Target, a DNA-binding helix-turn-helix protein from Mycolicibacterium: MATLAIDRLTEAEAARVASLEELKAILVDAENRDVKREEFSELFALSIRVLELDQESAAKLFKTSRPTISRWAAGLSAPHILGRPAVFRALRKVANDRLRQHTASVVDASA

Starting binder, an 84-residue minibinder: NEESEKEMEKELEELREGKKEAFKKYDEQARTGKPDSAKDYEILRLFLRYFKYFRKAKRSEGEEKQEAIEKSAEILDELKKLLN

Predicted starting complex, target first:
Amino acid sequence: MATLAIDRLTEAEAARVASLEELKAILVDAENRDVKREEFSELFALSIRVLELDQESAAKLFKTSRPTISRWAAGLSAPHILGRPAVFRALRKVANDRLRQHTASVVDASA
Amino acid sequence: NEESEKEMEKELEELREGKKEAFKKYDEQARTGKPDSAKDYEILRLFLRYFKYFRKAKRSEGEEKQEAIEKSAEILDELKKLLN
């Protein structure tokens, strides 16, 4: 029982790290180009799921309201096109912080 | 050629609609808001990979575009299986 629970936790953690790495690469690209509303909402919705951001945390991060976060994720609204790179850059920073936290909390196998 | 490019763009529109349906289904199933299993992250990683190849298909032409469309379609099929 304990060994199986540990194995499932490690498997889920590895899958999370893989998702964070892929998201980070996509966000690097997105912050450096014009991303139209539909693509913005798709990437934003996916990002908040991968980053495990609740509405309150996301609202604080983007200095806006929880209903606005919900509307962005649903494609019902989006920030001004000139503000979209900053949103992706902030999400990329969160992805980096999550990856650094993972590295700090596990034994460095490469050393 | 122009007819081949038109067919590929039509296929991309069909893929886009299928992806929207798949993500909506995922979103309804993941109502708790937080992924909590390897399967949840597998699904999210597949959506991320789909996003990348779909964009590559939109930016490419000819054989490179066709390959990216095929990869996007494969990923979408896999997503549909996991979400059923």

The site combined nonpolar target residues (L23, I26, L43, L46, V50) with charged ones (including E22, R33, E39, E42, R49). The binder met it mainly through helix 2, with further contacts from helix 1 and the intervening loop. All structures and outcomes were computed, not measured.

## Round 1: K20E

Binder K20, in helix 1, only grazed target E38 and E42. The mutation produced tighter predicted binding and was carried forward. The gain had no obvious local cause: E20 lay near the like-charged target E42, and binder R16 lost its salt bridge to target E38. New packing by binder F23, A38 and F51 may have compensated.

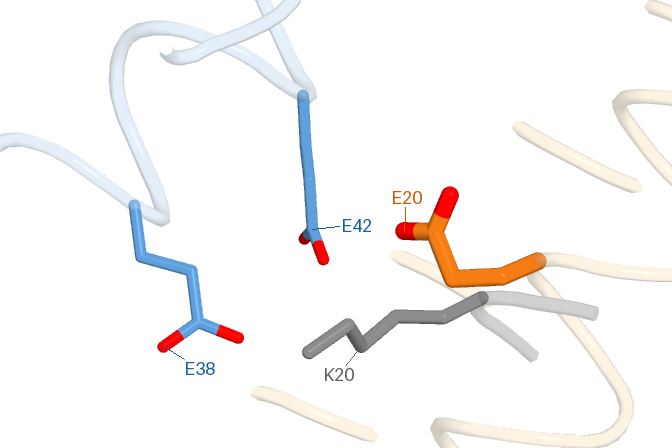
K20E near target E38 and E42, with the old side chain gray, the new one orange and target residues blue. Throughout, dashed lines are the polar contacts of just the one model drawn; the discussion ignores those that don't recur across predictions.

## Round 2: K19L and E20D

Binder K19 formed a salt bridge with target E42, which E20 also lay near. The modelled interface after both mutations was far less stable than the parent's. Neither new residue held a steady contact. Losing the bridge may have contributed, as may aspartate's poor helix propensity, but the mutations were not separated.

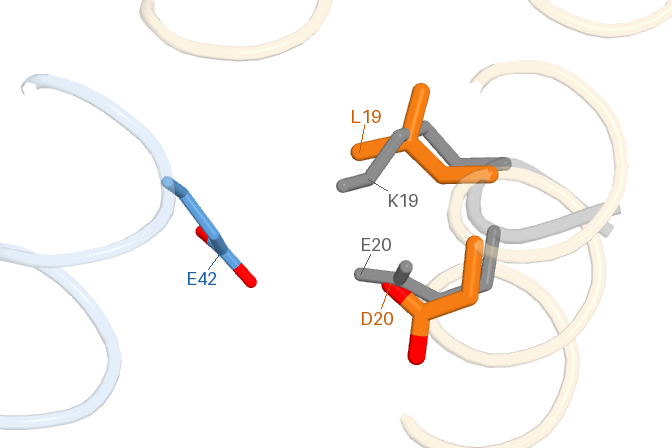
K19L and E20D beside target E42.

## Round 3: L44F and F51L

In helix 2, L44 packed against target R49 and V50, and F51 against I26, E39, E42 and L43. By the model's reckoning, the variant was a much weaker binder than the parent. F44 kept both partners, whereas L51 retained only target E42. Lost nonpolar coverage at 51 was a plausible cause, although F44 could have contributed.

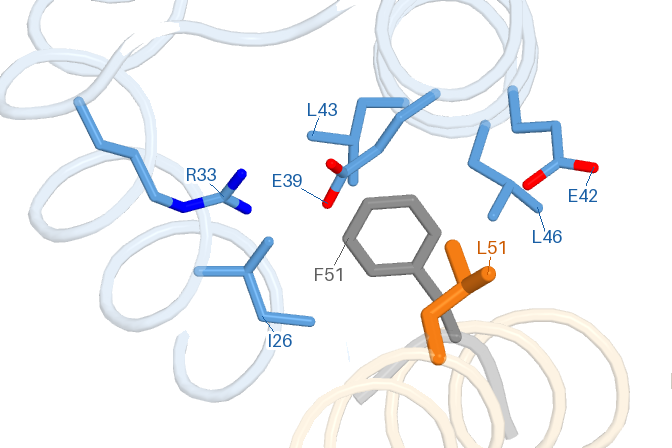
F51L among target I26, E39, E42 and L43.

## Round 4: K39E and R55S

In helix 2, K39 made no steady contact. R55 formed salt bridges with target D29 and E39 but pressed against the positive R33. The pair boosted predicted binding and yielded the new parent. S55 hydrogen-bonded to target E39, binder E39 stayed uninvolved, and binder R45 and R49 gained packing on target E22. Relieved repulsion may have helped, though binder R59 now touched R33 and neither mutation was tested alone.

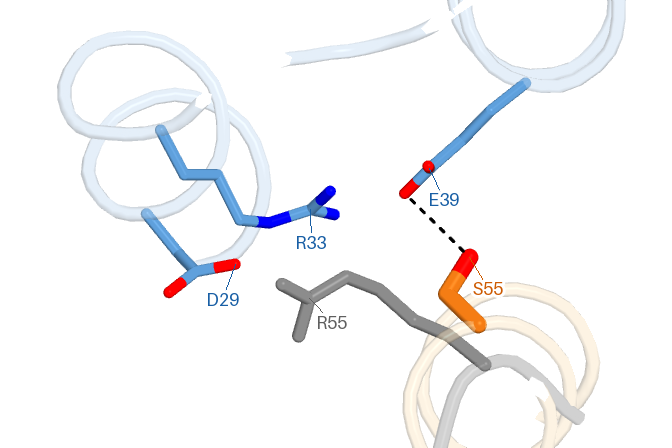
R55S near target D29, R33 and E39.

## Round 5: D77A

Binder D77, in helix 3, had no lasting target contact. Judged against the parent, the variant's predicted hold was neither firmer nor looser. A77 likewise sat away from the interface, which probably explained the indifference, and it was not retained.

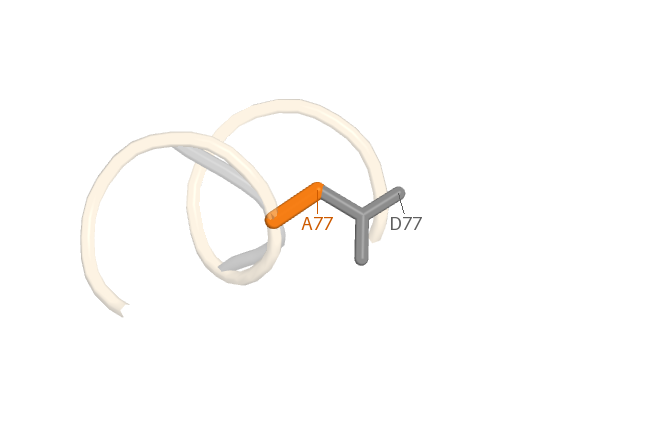
D77A, with no target residue close enough to be drawn.

## Round 6: F23M and L48F

Binder F23 packed against target A45, L46 and R49, and binder L48 against E22, L23, I26 and L46. Together, the mutations hurt predicted binding severely. M23 lost target A45, while F48 exchanged E22 for V50. The bulky ring may have fitted poorly in leucine's place, but its effect was not isolated.

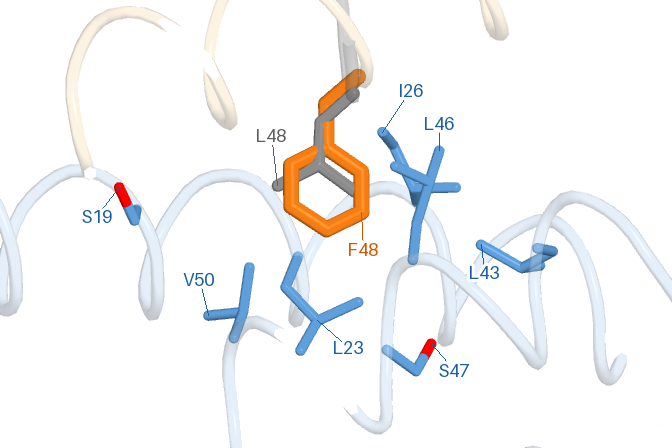
L48F among target L23, I26, L46 and V50.

## Round 7: Y26K

Binder Y26, in helix 1, only brushed target R49. The mutation produced weaker predicted binding. K26 made no steady contact, and binder R59 lost a salt bridge with target E39. A positive charge near target R49 may have been unwelcome, or the ring may have supported the binder's fold.

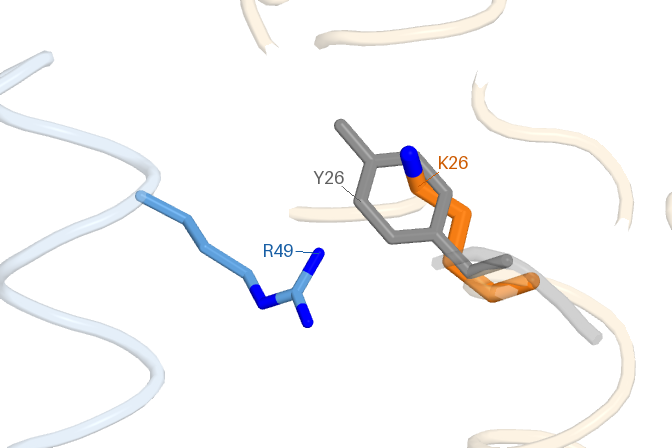
Y26K beside target R49.

## Round 8: D27E

Binder D27, in helix 1, formed a salt bridge with target R49. With glutamate, the modelled interface was less stable. E27 kept the bridge and added packing, but binder F23 lost contact with that arginine. The extra methylene may have disturbed their arrangement.

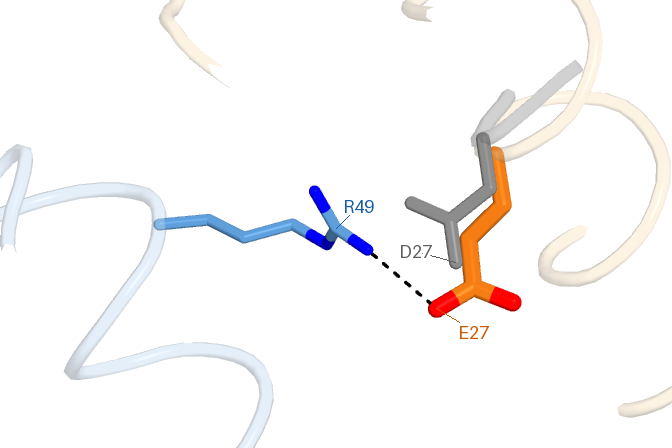
D27E beside target R49.

## Round 9: R45E

Binder R45, in helix 2, packed against target A18, S19 and E22 and formed a salt bridge with E22. The model rated the variant a far weaker binder than the parent. E45 hydrogen-bonded to target S19 but lost the packing and faced E22 with a like charge, making repulsion a likely cause.

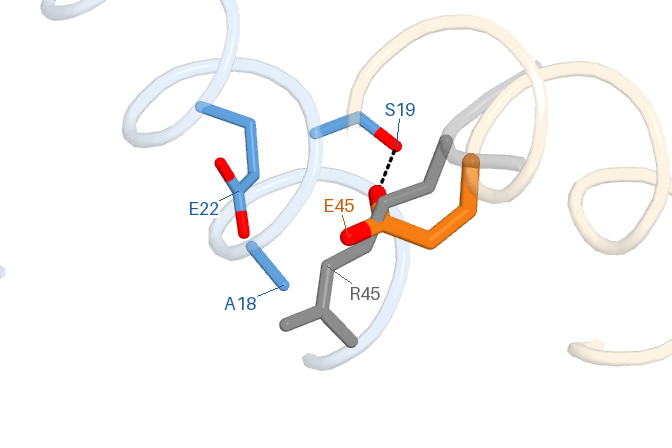
R45E near target A18, S19 and E22.

## Round 10: F23L

Binder F23 lay against target A45, L46 and R49. Leucine left predicted binding essentially as it was, and the parent was kept. L23 touched only target R49, suggesting that the ring's other contacts were dispensable.

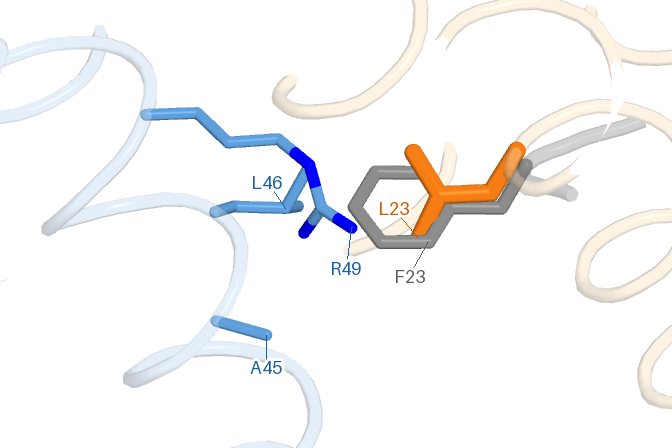
F23L near target A45, L46 and R49.

## Round 11: E42Q

Binder E42, in helix 2, made only glancing contact with target A15. The variant's predicted hold matched the parent's, and it was not adopted. Q42 remained just as peripheral, so charge here seemed to matter little.

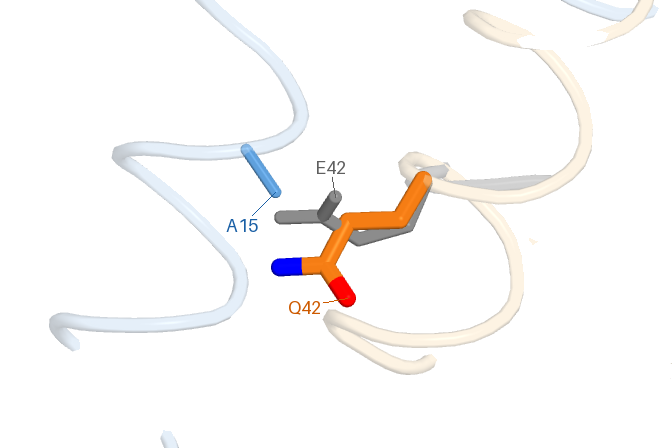
Binder E42Q beside target A15.

## Round 12: M8K and R45V

Binder M8, in helix 1, had no steady contact, while R45 touched target A18 and S19 and paired with E22. These mutations did not appreciably change predicted binding, and the parent stood. K8 made no lasting contact either. V45 kept the packing on A18 and S19, and binder R49 gained a salt bridge with target E22, possibly standing in for R45. The penalty in round 9 therefore probably owed more to the added negative charge than to the missing arginine.

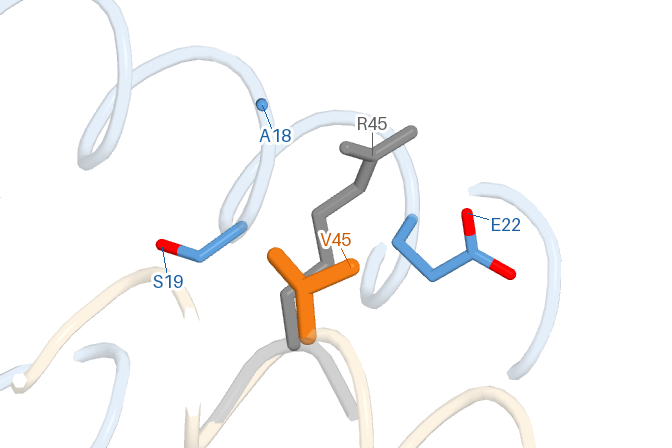
R45V near target A18, S19 and E22.

## Round 13: L44N

Binder L44 rested on target R49 and V50. Asparagine produced weaker predicted binding. N44 kept only V50, and binder R45 lost its salt bridge with target E22. A small polar amide probably covered this surface less well than leucine.

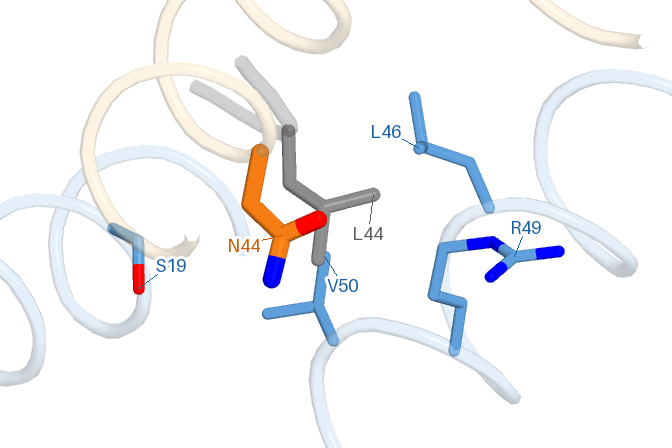
L44N near target L46, R49 and V50.

## Round 14: D36P and E78K

Neither D36, in the binder's loop, nor E78, in helix 3, touched the target steadily. The modelled interface was about as stable as before, and neither mutation was kept. K78 stayed uninvolved. P36 and binder A30 gained packing on target E52, while binder K19 lost its salt bridge with target E42, so gains and losses may have cancelled.

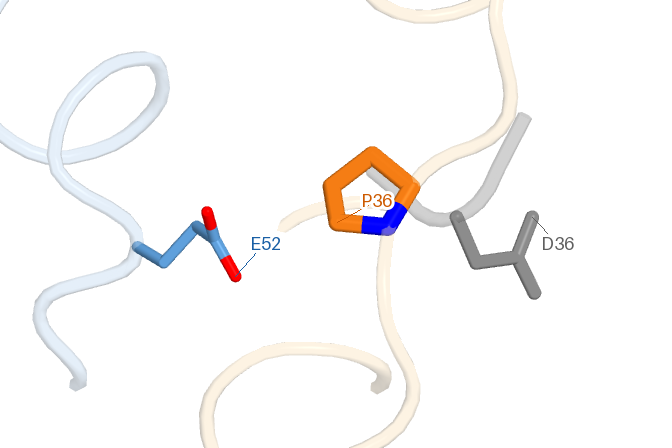
D36P beside target E52.

## Round 15: L48D

Binder L48 sat among target E22, L23, I26 and L46. By the model's reckoning, the variant bound far more weakly than the parent. No reliable pose emerged, so new contacts could not be assigned. Burying a carboxylate among nonpolar residues and beside target E22 was probably costly.

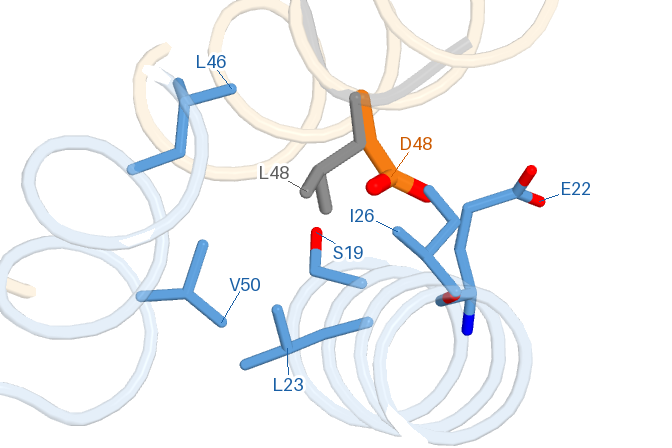
L48D laid onto the parent's pose, among target E22, L23, I26 and L46.

## Round 16: Y41E

Binder Y41, in helix 2, packed against target A15 and R16 and hydrogen-bonded to E52, with a backbone hydrogen bond involving S19. The mutation reduced predicted binding. E41 kept the packing, hydrogen-bonded to target S19 and gained a salt bridge with R16, but lay near the negative E52. Trading a hydrogen bond for repulsion may have outweighed the new bridge.

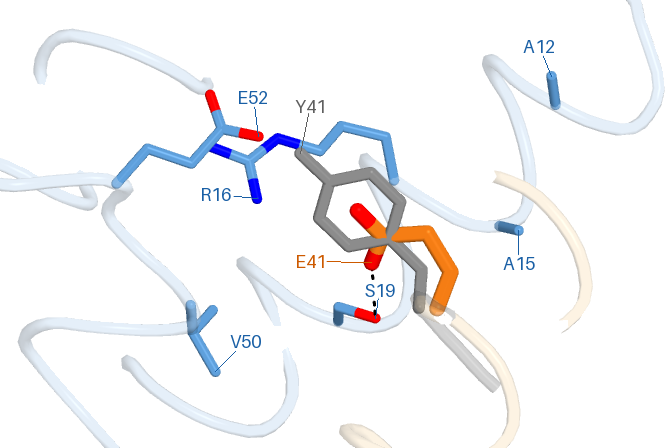
Y41E near target A15, R16, S19 and E52.

## Final design and target preferences

The best design came from round 4 and carried K20E, K39E and R55S. Its modelled interface was confident, and it was predicted to bind far better than the starting binder.

Final sequence: NEESEKEMEKELEELREGKEEAFKKYDEQARTGKPDSAEDYEILRLFLRYFKYFSKAKRSEGEEKQEAIEKSAEILDELKKLLN

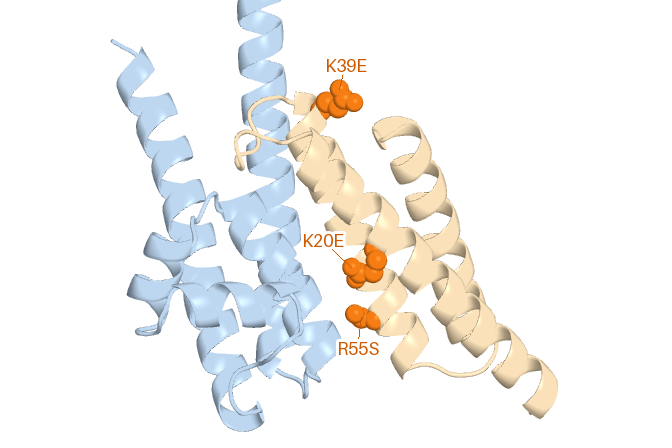
The final complex, with the target pale blue, the binder pale orange and the side chains differing from the start as orange spheres.

The predictions favored a nonpolar face on binder helix 2: leucine at 48 against target L23, I26 and L46, leucine at 44 against R49 and V50, and probably phenylalanine at 51 over I26 and L43. Around that face, they favored tyrosine at binder positions 26 and 41, and the shorter aspartate at 27 opposite target R49. Serine at 55, glutamate at 39 and lysine at 19 were supported only by paired mutations, and the benefit of glutamate at 20 remained unexplained. Position 23 tolerated leucine, and 45 tolerated valine alongside M8K.

The predictions disfavored acidic residues at binder positions 41, 45 and 48, near target E52 or E22, as well as asparagine at 44 and possibly added bulk at 44 or 48. Neither an extra salt bridge nor extra packing was enough by itself to improve predicted binding.